Mutating a minibinder against a Ceratocystis Copia-like domain protein

The target is a retrotransposon Copia-like N-terminal domain-containing protein from Ceratocystis.

Target sequence, possibly a single domain of the protein: MSGAVQMRVTLDGANWLEWKVELLKLLNTEGLIHVVLNSDAEELPSSDETLKTARIMVTGLNGNWAQQTNWCQEPAVAFETLREESSRFLGAKKKEAVNAILNPTYNGNVCDLWDQLRGHRDLLLEFEKVEAQSVTEDQDLLQRMAQALPQYLKDRVEFGLLRQDTTSKILGDMIDAEVDHQVAQAPPQAHCGTKEEEEDRKLLRLPSTRP

Starting minibinder sequence: SRRRAARRAARRLIRASLRSGEPIDLRYTDRNGERRSVAFQAPRGYNGRESAVIRLIRYRLKRAKGKRLTAELPDGSTLTFELLPNGELVAVEE

Here is the predicted structure of the unmutated complex.
Amino acid sequence: MSGAVQMRVTLDGANWLEWKVELLKLLNTEGLIHVVLNSDAEELPSSDETLKTARIMVTGLNGNWAQQTNWCQEPAVAFETLREESSRFLGAKKKEAVNAILNPTYNGNVCDLWDQLRGHRDLLLEFEKVEAQSVTEDQDLLQRMAQALPQYLKDRVEFGLLRQDTTSKILGDMIDAEVDHQVAQAPPQAHCGTKEEEEDRKLLRLPSTRP
Amino acid sequence: SRRRAARRAARRLIRASLRSGEPIDLRYTDRNGERRSVAFQAPRGYNGRESAVIRLIRYRLKRAKGKRLTAELPDGSTLTFELLPNGELVAVEE
Repeated sequence: MSGAVQMRVTLDGANWLEWKVELLKLLNTEGLIHVVLNSDAEELPSSDETLKTARIMVTGLNGNWAQQTNWCQEPAVAFETLREESSRFLGAKKKEAVNAILNPTYNGNVCDLWDQLRGHRDLLLEFEKVEAQSVTEDQDLLQRMAQALPQYLKDRVEFGLLRQDTTSKILGDMIDAEVDHQVAQAPPQAHCGTKEEEEDRKLLRLPSTRP
Repeated sequence: SRRRAARRAARRLIRASLRSGEPIDLRYTDRNGERRSVAFQAPRGYNGRESAVIRLIRYRLKRAKGKRLTAELPDGSTLTFELLPNGELVAVEE
């Protein structure tokens, strides 16, 4: 059978979030996302929808993972079973996510920090809802992020939240402030490079060159 | 064991299927009021995860009219699963 629609990620448990995103993208494109996400709906998917969904899911499974779903014949049940089983591989990452959200660390790049915090929140929302409650909304996660930021960036977050700016605008303002801060701390550039013949002024200055 | 016995009943269902090698009929009333029979057979090498079986039974009962599902085991005993209004799956053995 041709795998015209085929997953590019194979489930290994630890990659549940990536696998889920890939699967849901493919199902959405095929009009099948309701088969796994709307499992409580009063109407069942058609036999055709069920088979198509199962065929797509199987392309992302091998070995023991495929065997765990062969028997259930319902993609919605298989999907949740795979999620539950994947959770068993994620203990260290869940612990890391809790710690990172409680104690965020700024490395000089607000985008890196924001992306890391969103990734940690995504994992907690998936498997540890109680731990995720305080950061479910972007504004709550931004407030948590601000705890790690230097004051000039923290001020941007607090001001943006008071103004009810979008997350995108607040991040953009922080990126701009980060760039401005880096420029202000850069060493002054040499005035002109055409004065190599001025090297006969050699005893009064040590040259300062940038690498 | 007439309450909170759903996990035990699911384990019995799995073990019965594995030991006999035969399908076990699961009977329930669908949303149209018609009686249905669906075969359950644990695959060879199944590692005994009762939570997945409970999830399948719950999935079917959410869409059933009667909210009850019955399995007759090869030893003649009967397992009955019931989905309560609060979403809890319970079981009795007869």

All structures and binding outcomes described here come from computational prediction, and none has been measured.

The first variant carries R55H, in the binder's second helix, and ranks about level with the starting design. Arg55 lies against target Val77 and Glu80, hydrogen bonds to Thr81 and forms a salt bridge with Glu84. Histidine rests on Glu80, Thr81 and Glu84 and hydrogen bonds to Glu84, while binder Lys62 loses its salt bridge to target Asp40. A polar ring seems a fair substitute for the long cation, but the starting design remains the current lead.

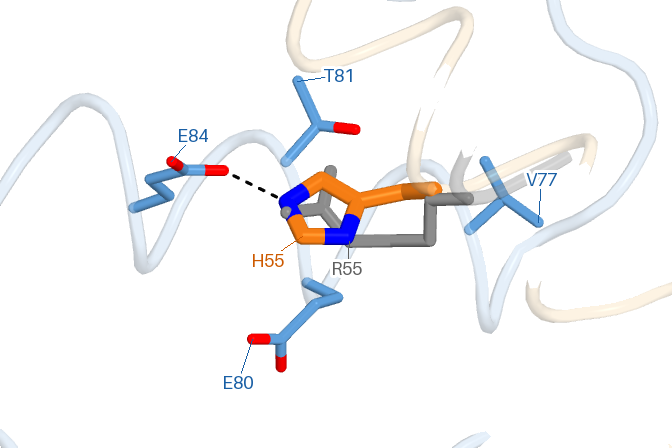
R55H beside target Val77, Glu80, Thr81 and Glu84, with the old side chain in gray, the new one in orange and target residues in blue. The close-ups each come from a single predicted structure, whose polar contacts are dashed; only those that persist from model to model count as bonds in the text.

The pair P43F/L56K underperforms badly in silico and is dropped. In the current lead, Pro43 in a binder loop and Leu56 in the second helix both touch target Trp71, and Leu56 also reaches Val77. The variant cannot be placed reliably on the target. A charge against those hydrophobic side chains is a plausible cause, though replacing proline with a bulky ring could also disturb the loop.

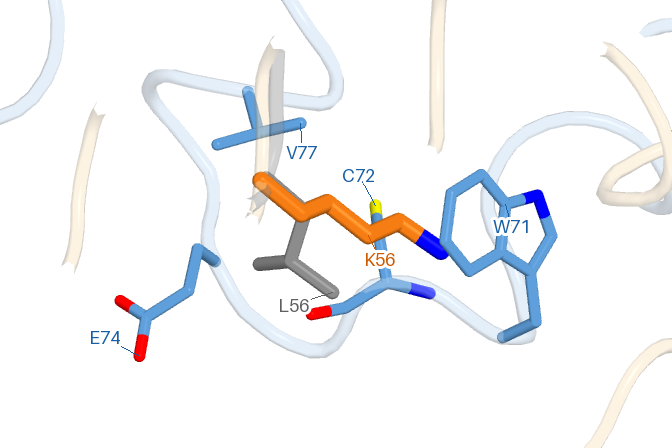
L56K overlaid on the earlier pose, near target Trp71, Cys72, Glu74 and Val77.

R31K/R55T ranks lower than the current lead and is set aside. Binder Arg31 is a loop residue with no consistent target contact, whereas Arg55 spans the target helix from Val77 to Glu84. No dependable pose emerges. Threonine may be too short to cover what arginine and histidine can, but its effect is not separated from that of Lys31.

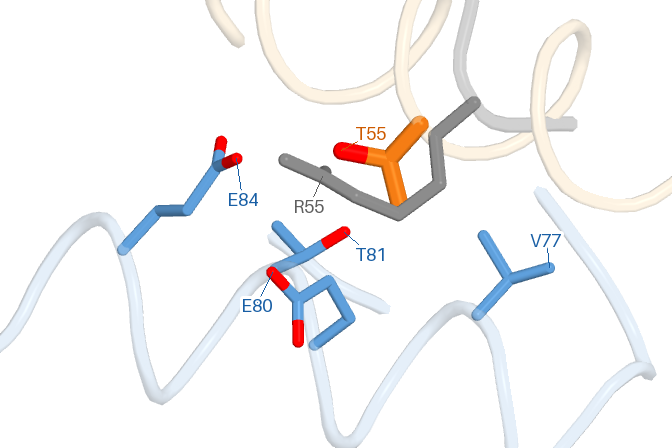
R55T with target Val77, Glu80, Thr81 and Glu84.

With Y46F/G48L, the design outperforms the current lead by a wide margin in silico. Both positions lie in the binder loop before the second helix, where Tyr46 only grazes target Trp71 and Gly48 makes no lasting contact. Now Phe46 sits against target Gln67 and Gln68, and Leu48 against Trp71. Binder Arg49 also gains packing with target Glu85, as does Leu56 with Glu74. The loop probably benefits from burying more nonpolar surface, although the credit cannot be divided between the mutations. Both are carried forward.

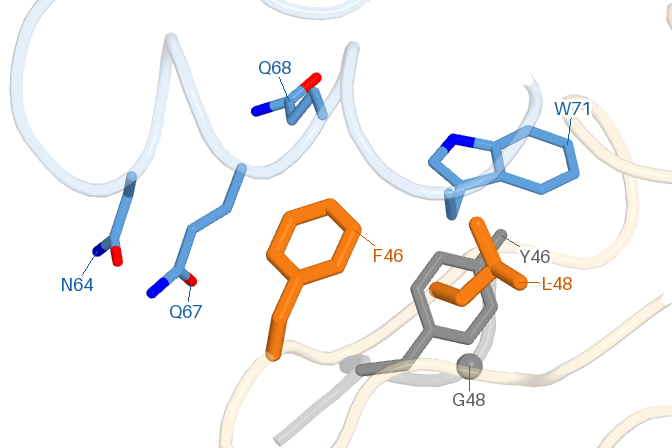
Y46F/G48L with target Asn64, Gln67, Gln68 and Trp71.

A charge reversal in the same loop, R49E, ranks lower. Arg49 lies against target Glu85 and Arg88, attracted to the first and repelled by the second. Glutamate reverses this arrangement, pairing with Arg88 while sitting close to Glu85, and it loses the packing on both. Binder Tyr59 also leaves target Ser39. With both charges on the target here, swapping the sign apparently just moves the repulsion. Arg49 stays.

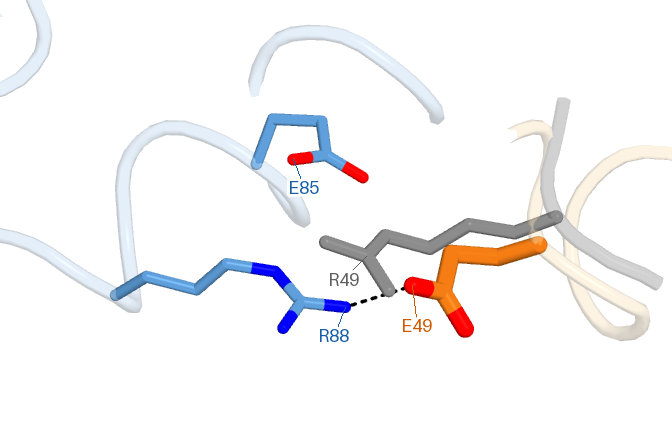
R49E between target Glu85 and Arg88.

Y59H, further along the second helix, underperforms in silico. Tyr59 covers target Ser39, Glu74, Ala76, Val77 and Pro211. Histidine adds a hydrogen bond to Glu74 but packs only against Glu74 and Val77, and binder Leu56 loses touch with Glu74. The new bond does not seem to repay the surface given up by the smaller ring, so tyrosine is retained.

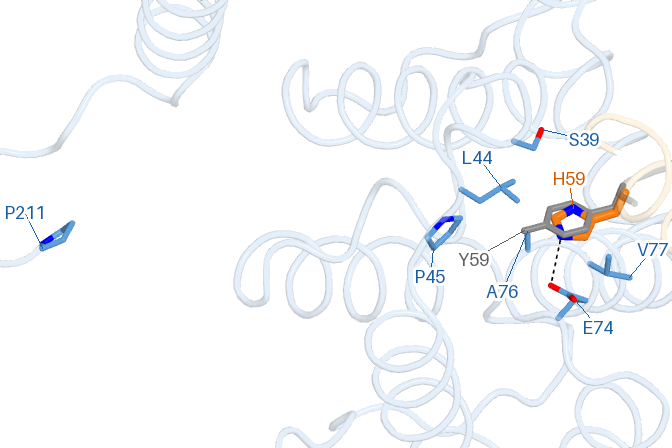
Y59H among target Ser39, Leu44, Pro45, Glu74, Ala76, Val77 and Pro211.

The variant K62V ranks below the current lead. From the second helix, Lys62 forms a salt bridge with target Asp40, which the short, uncharged valine cannot replace. Nearby binder residues loosen too: Tyr59 and Arg63 let go of target Ser39, and Leu56 of Glu74. Lysine may help hold this end of the helix against the target's loop, and it is kept.

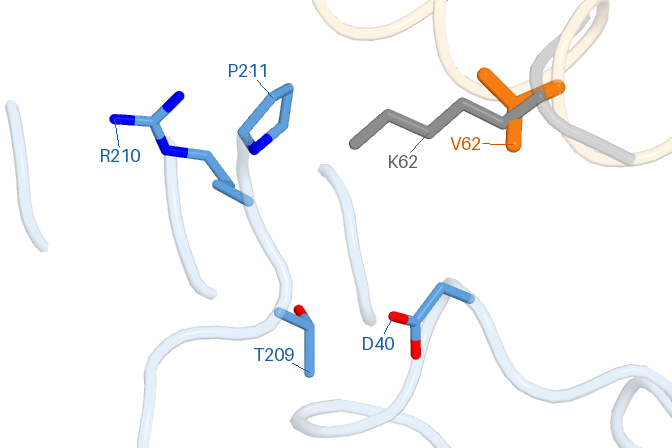
K62V near target Asp40, Thr209, Arg210 and Pro211.

R49W outperforms the current lead in silico and takes its place. Where arginine sat between target Glu85 and Arg88, tryptophan lies against Trp65, Gln68, Thr81 and Glu85, and its backbone hydrogen bonds to Gln68. Binder Asn47 gains a backbone hydrogen bond to Gln68, Phe46 reaches target Trp71, and Ser51 switches its hydrogen bond from Glu84 to Glu85. Binder Arg55 gives up Val77 and its bond to Thr81. Because this mutation comes alone, the gain belongs to it, probably because a broad, neutral ring fills the space between target helices and avoids the charge conflict.

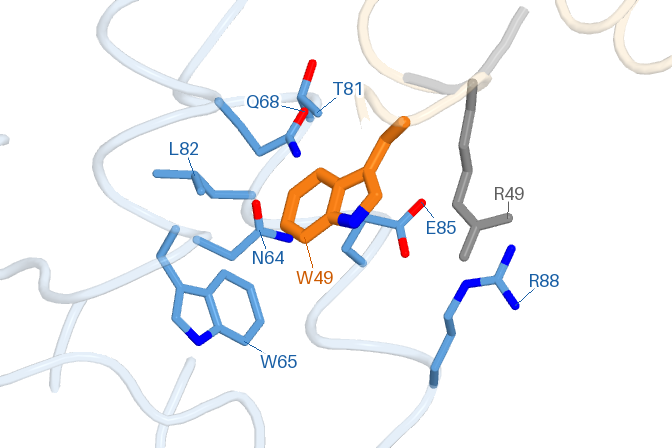
R49W among target Asn64, Trp65, Gln68, Thr81, Leu82, Glu85 and Arg88.

The triple mutation F40H/L48F/W49H ranks far lower, and none of it is kept. On the binder's second strand, Phe40 rested on target Trp71, which histidine hardly reaches. Position 48 moves from Trp71 to Gln68, and His49 holds none of tryptophan's contacts. The binder shifts, with Phe46 sliding from target Gln67 and Trp71 to Asn64, and Asn47 losing its bond to Gln68. A new salt bridge from binder Arg31 to target Glu42 evidently cannot offset the disrupted loop.

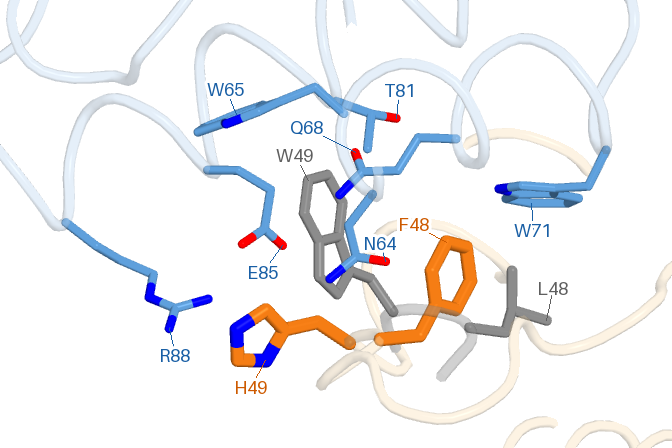
W49H and L48F with target Asn64, Trp65, Gln68, Trp71, Thr81, Glu85 and Arg88.

F46R/W49R/Y59R underperforms heavily in silico and is discarded. It removes the binder rings that cover target Gln67, Gln68 and Trp71 (Phe46), the site beside Trp65 (Trp49), and Glu74 and Val77 (Tyr59). The prediction settles on no trustworthy pose. Despite the many acidic residues on this face, positive charge seems a poor substitute for aromatic packing, in keeping with tryptophan's earlier advantage over arginine at 49.

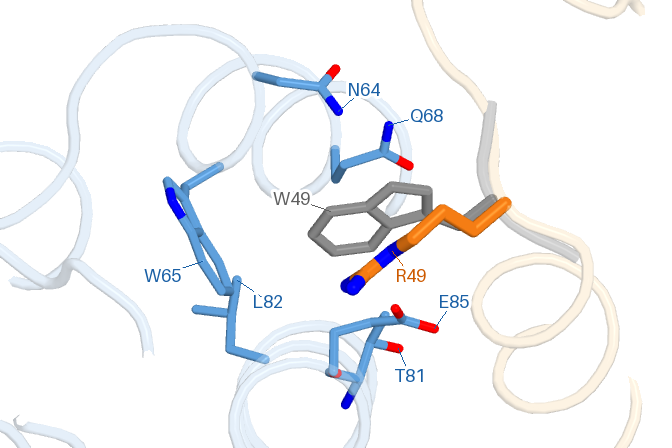
W49R overlaid on the earlier pose, near target Trp65, Gln68, Thr81 and Glu85.

N47T/L48F/S51T falls far below the current lead in rank. Thr47 lacks the backbone hydrogen bond that Asn47 made to target Gln68, Phe48 turns from Trp71 toward Thr81 and Glu85, and Thr51 merely brushes Glu84 where serine bonded to Glu85. Although unchanged, binder Trp49 loses target Trp65 and its bond to Gln68, and Phe46 loses Trp71. Binder Arg60 and Arg63 gain polar contacts, but the mutations are not kept. Both variants with Phe48 pull that position off Trp71, suggesting that leucine fits better, though neither tests it alone.

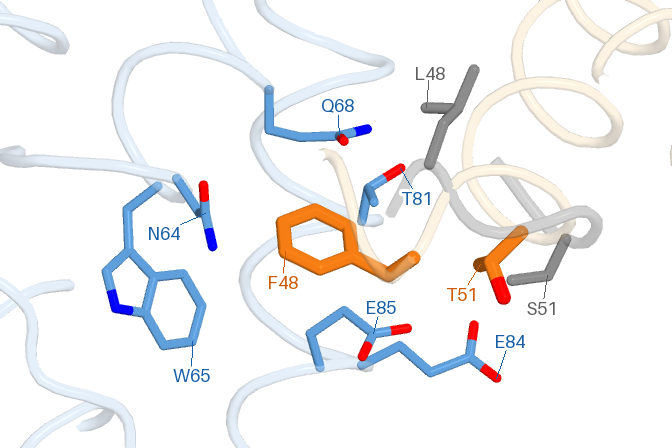
L48F and S51T near target Trp65, Gln68, Thr81, Glu84 and Glu85, with the old binder overlaid on the new pose.

R31Y/F40V/R55Y ranks higher and becomes the current lead. Binder position 31 stays peripheral, just skimming target Glu42, and Val40 makes less contact with Trp71 than phenylalanine did. Tyr55 replaces arginine's contact with Glu80 and salt bridge to Glu84 by lying across Glu80, Thr81 and Glu84 and hydrogen bonding to Glu84. Binder Tyr59 picks up target Leu44 while losing a hydrogen bond to Glu74. Tyr55 is a tempting explanation, but it is not isolated, and histidine made similar contacts without a gain.

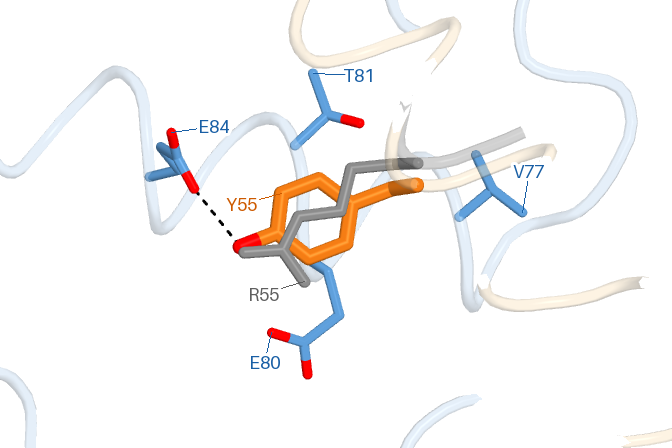
R55Y with target Val77, Glu80, Thr81 and Glu84.

The combination F46Q/L56V underperforms in silico and is not adopted. Gln46 touches target Asn64 and Gln67, where phenylalanine covered Gln67 and Gln68. Val56 keeps leucine's contacts with Trp71 and Val77 and adds Cys72, while binder Pro43 comes off Trp71. The loss may reflect a less hydrophobic loop or a looser fit from the smaller valine, and the contacts do not decide between them.

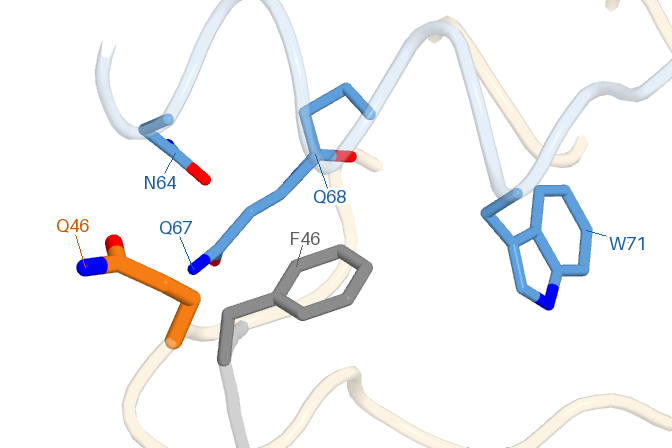
F46Q with target Asn64, Gln67, Gln68 and Trp71.

For W49V/Y59H/R63K the rank drops sharply, and the current lead stands. Binder Trp49 filled the site by target Trp65 and Gln68, Tyr59 covered Leu44, Glu74, Ala76 and Val77, and Arg63 touched Leu44 and hydrogen bonded to the backbone of Ser39 and Ala41. The variant has no credible pose. Y59H was already harmful alone, and shrinking Trp49 and removing Arg63's guanidinium group probably weaken both ends of the interface.

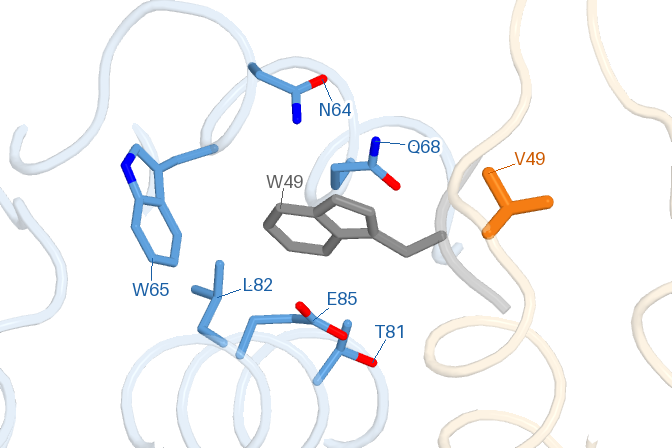
W49V overlaid on the earlier pose, near target Trp65, Gln68, Thr81 and Glu85.

A52L/K62L, both in the second helix, ranks much lower and is left behind. Ala52 sits against target Trp71, and leucine keeps that contact while extending to Glu80 and Thr81. Leu62 loses lysine's packing and salt bridge with Asp40. That loss echoes K62V, and the extra bulk at 52 may also crowd a close approach between helices. Added contacts need not mean a better fit.

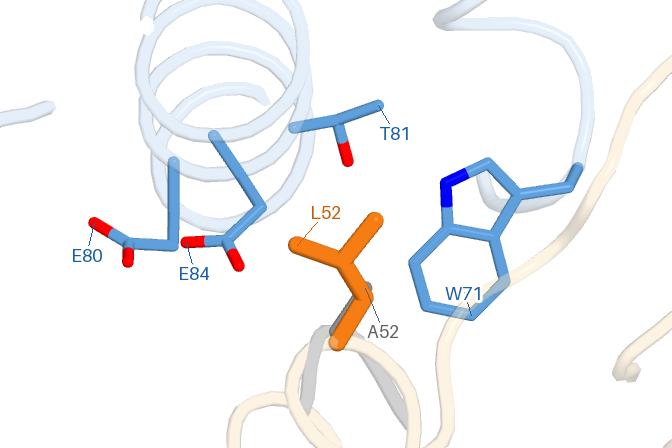
A52L near target Trp71, Glu80, Thr81 and Glu84, with the old binder overlaid on the new pose.

Y55R/L56D/Y59R underperforms by a large margin in silico and is rejected. These binder positions form a stripe along the second helix, covering target Glu80 to Glu84, Trp71 and Val77, and Leu44 and Ala76. With all of them charged, the predicted placement is unreliable. Arg55 was tolerated in earlier designs, so suspicion falls more on burying aspartate at 56 and losing the ring at 59.

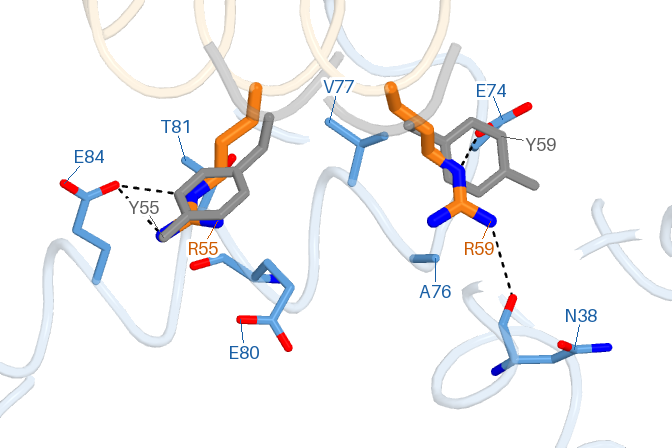
Y59R and Y55R with target Asn38, Glu74, Ala76, Val77, Glu80, Thr81 and Glu84.

The variant Q41L/L48K/R60K ranks far lower, leaving the current lead unchanged. Binder Gln41, in a loop, makes a backbone hydrogen bond with target Trp71, Leu48 rests on that same residue, and Arg60 pairs with Glu74. No convincing pose is found. Since lysine preserves the charge at 60, a charge in place of the hydrophobic Leu48 is a likelier cause, though the mutations are not separated.

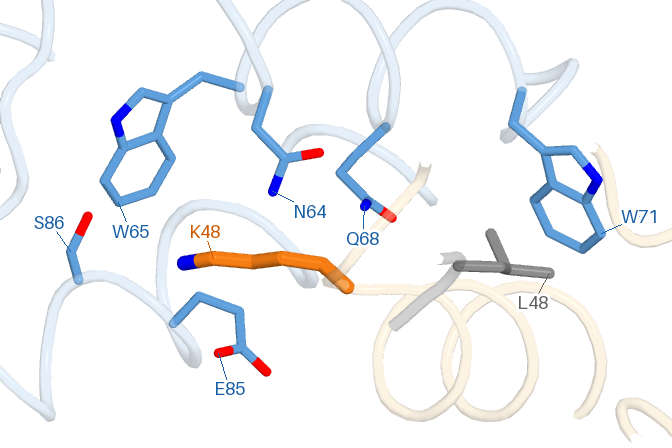
L48K overlaid on the earlier pose, near target Trp65, Gln68, Trp71 and Glu85.

R3K/R7Q/R60M also underperforms severely in silico and is not carried forward. In the current lead, Arg3 and Arg7 of the binder's first helix form salt bridges with target Glu84, with Arg7 also near the like-charged Arg88, and Arg60 pairs with Glu74. None of the replacements keeps a stable contact. Binder Val40 gains packing on target Trp71 and Trp49 on Arg88, but Phe46 loses Gln67 and Asn47 its bond to Gln68. The salt bridges may collectively help to orient the binder.

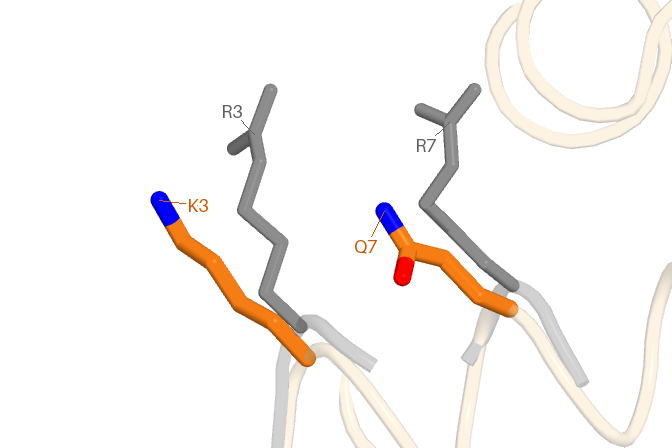
R7Q and R3K, with the old binder overlaid on the new pose and no target residue close enough to be drawn.

The best design overall is the one reached with R31Y/F40V/R55Y, which also carries Y46F/G48L and R49W. It ranks far higher than the starting design, and its interface is predicted with confidence.

Final sequence: SRRRAARRAARRLIRASLRSGEPIDLRYTDYNGERRSVAVQAPRGFNLWESAVIYLIRYRLKRAKGKRLTAELPDGSTLTFELLPNGELVAVEE

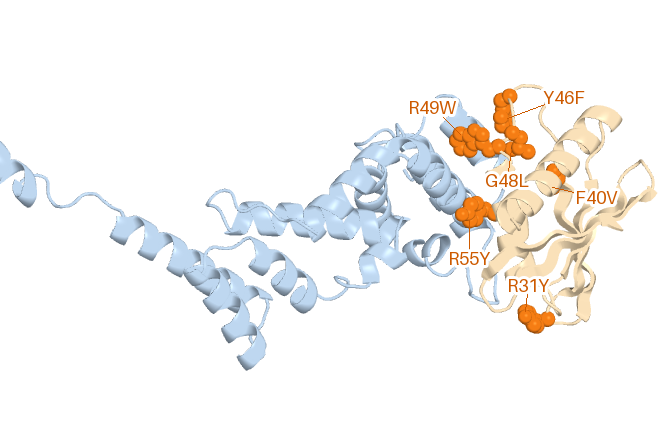
The final complex, with the target in pale blue, the binder in pale orange and side chains that differ from the start as orange spheres.

The predictions favor a binder that surrounds target Trp71 with nonpolar side chains, here Pro43, Leu48, Ala52, Val53 and Leu56. Beside that core they favor Phe46 over target Gln67 and Gln68, and a large aromatic at 49 reaching Trp65, Gln68, Thr81 and Glu85. Along the second helix, position 55 accepts arginine or a hydrogen-bonding ring facing target Glu84, while 59 prefers the broad coverage of tyrosine near Ala76 and Val77.

Around the rim, the predictions favor positive side chains with specific partners: binder Lys62 for target Asp40, Arg60 for Glu74, Arg3 and Arg7 for Glu84, and Arg63 for the backbone of Ser39 and Ala41. The evidence is clearest for Trp49, Tyr59 and Lys62, each tested by a single mutation. The changes to avoid are shrinking the rings at 49 and 59, putting glutamate at 49 and removing the rim's charges. On the weaker evidence of combined mutations, the predictions also disfavor charges at 46, 48, 56 or 59, and side chains bulkier than leucine at 48 or alanine at 52.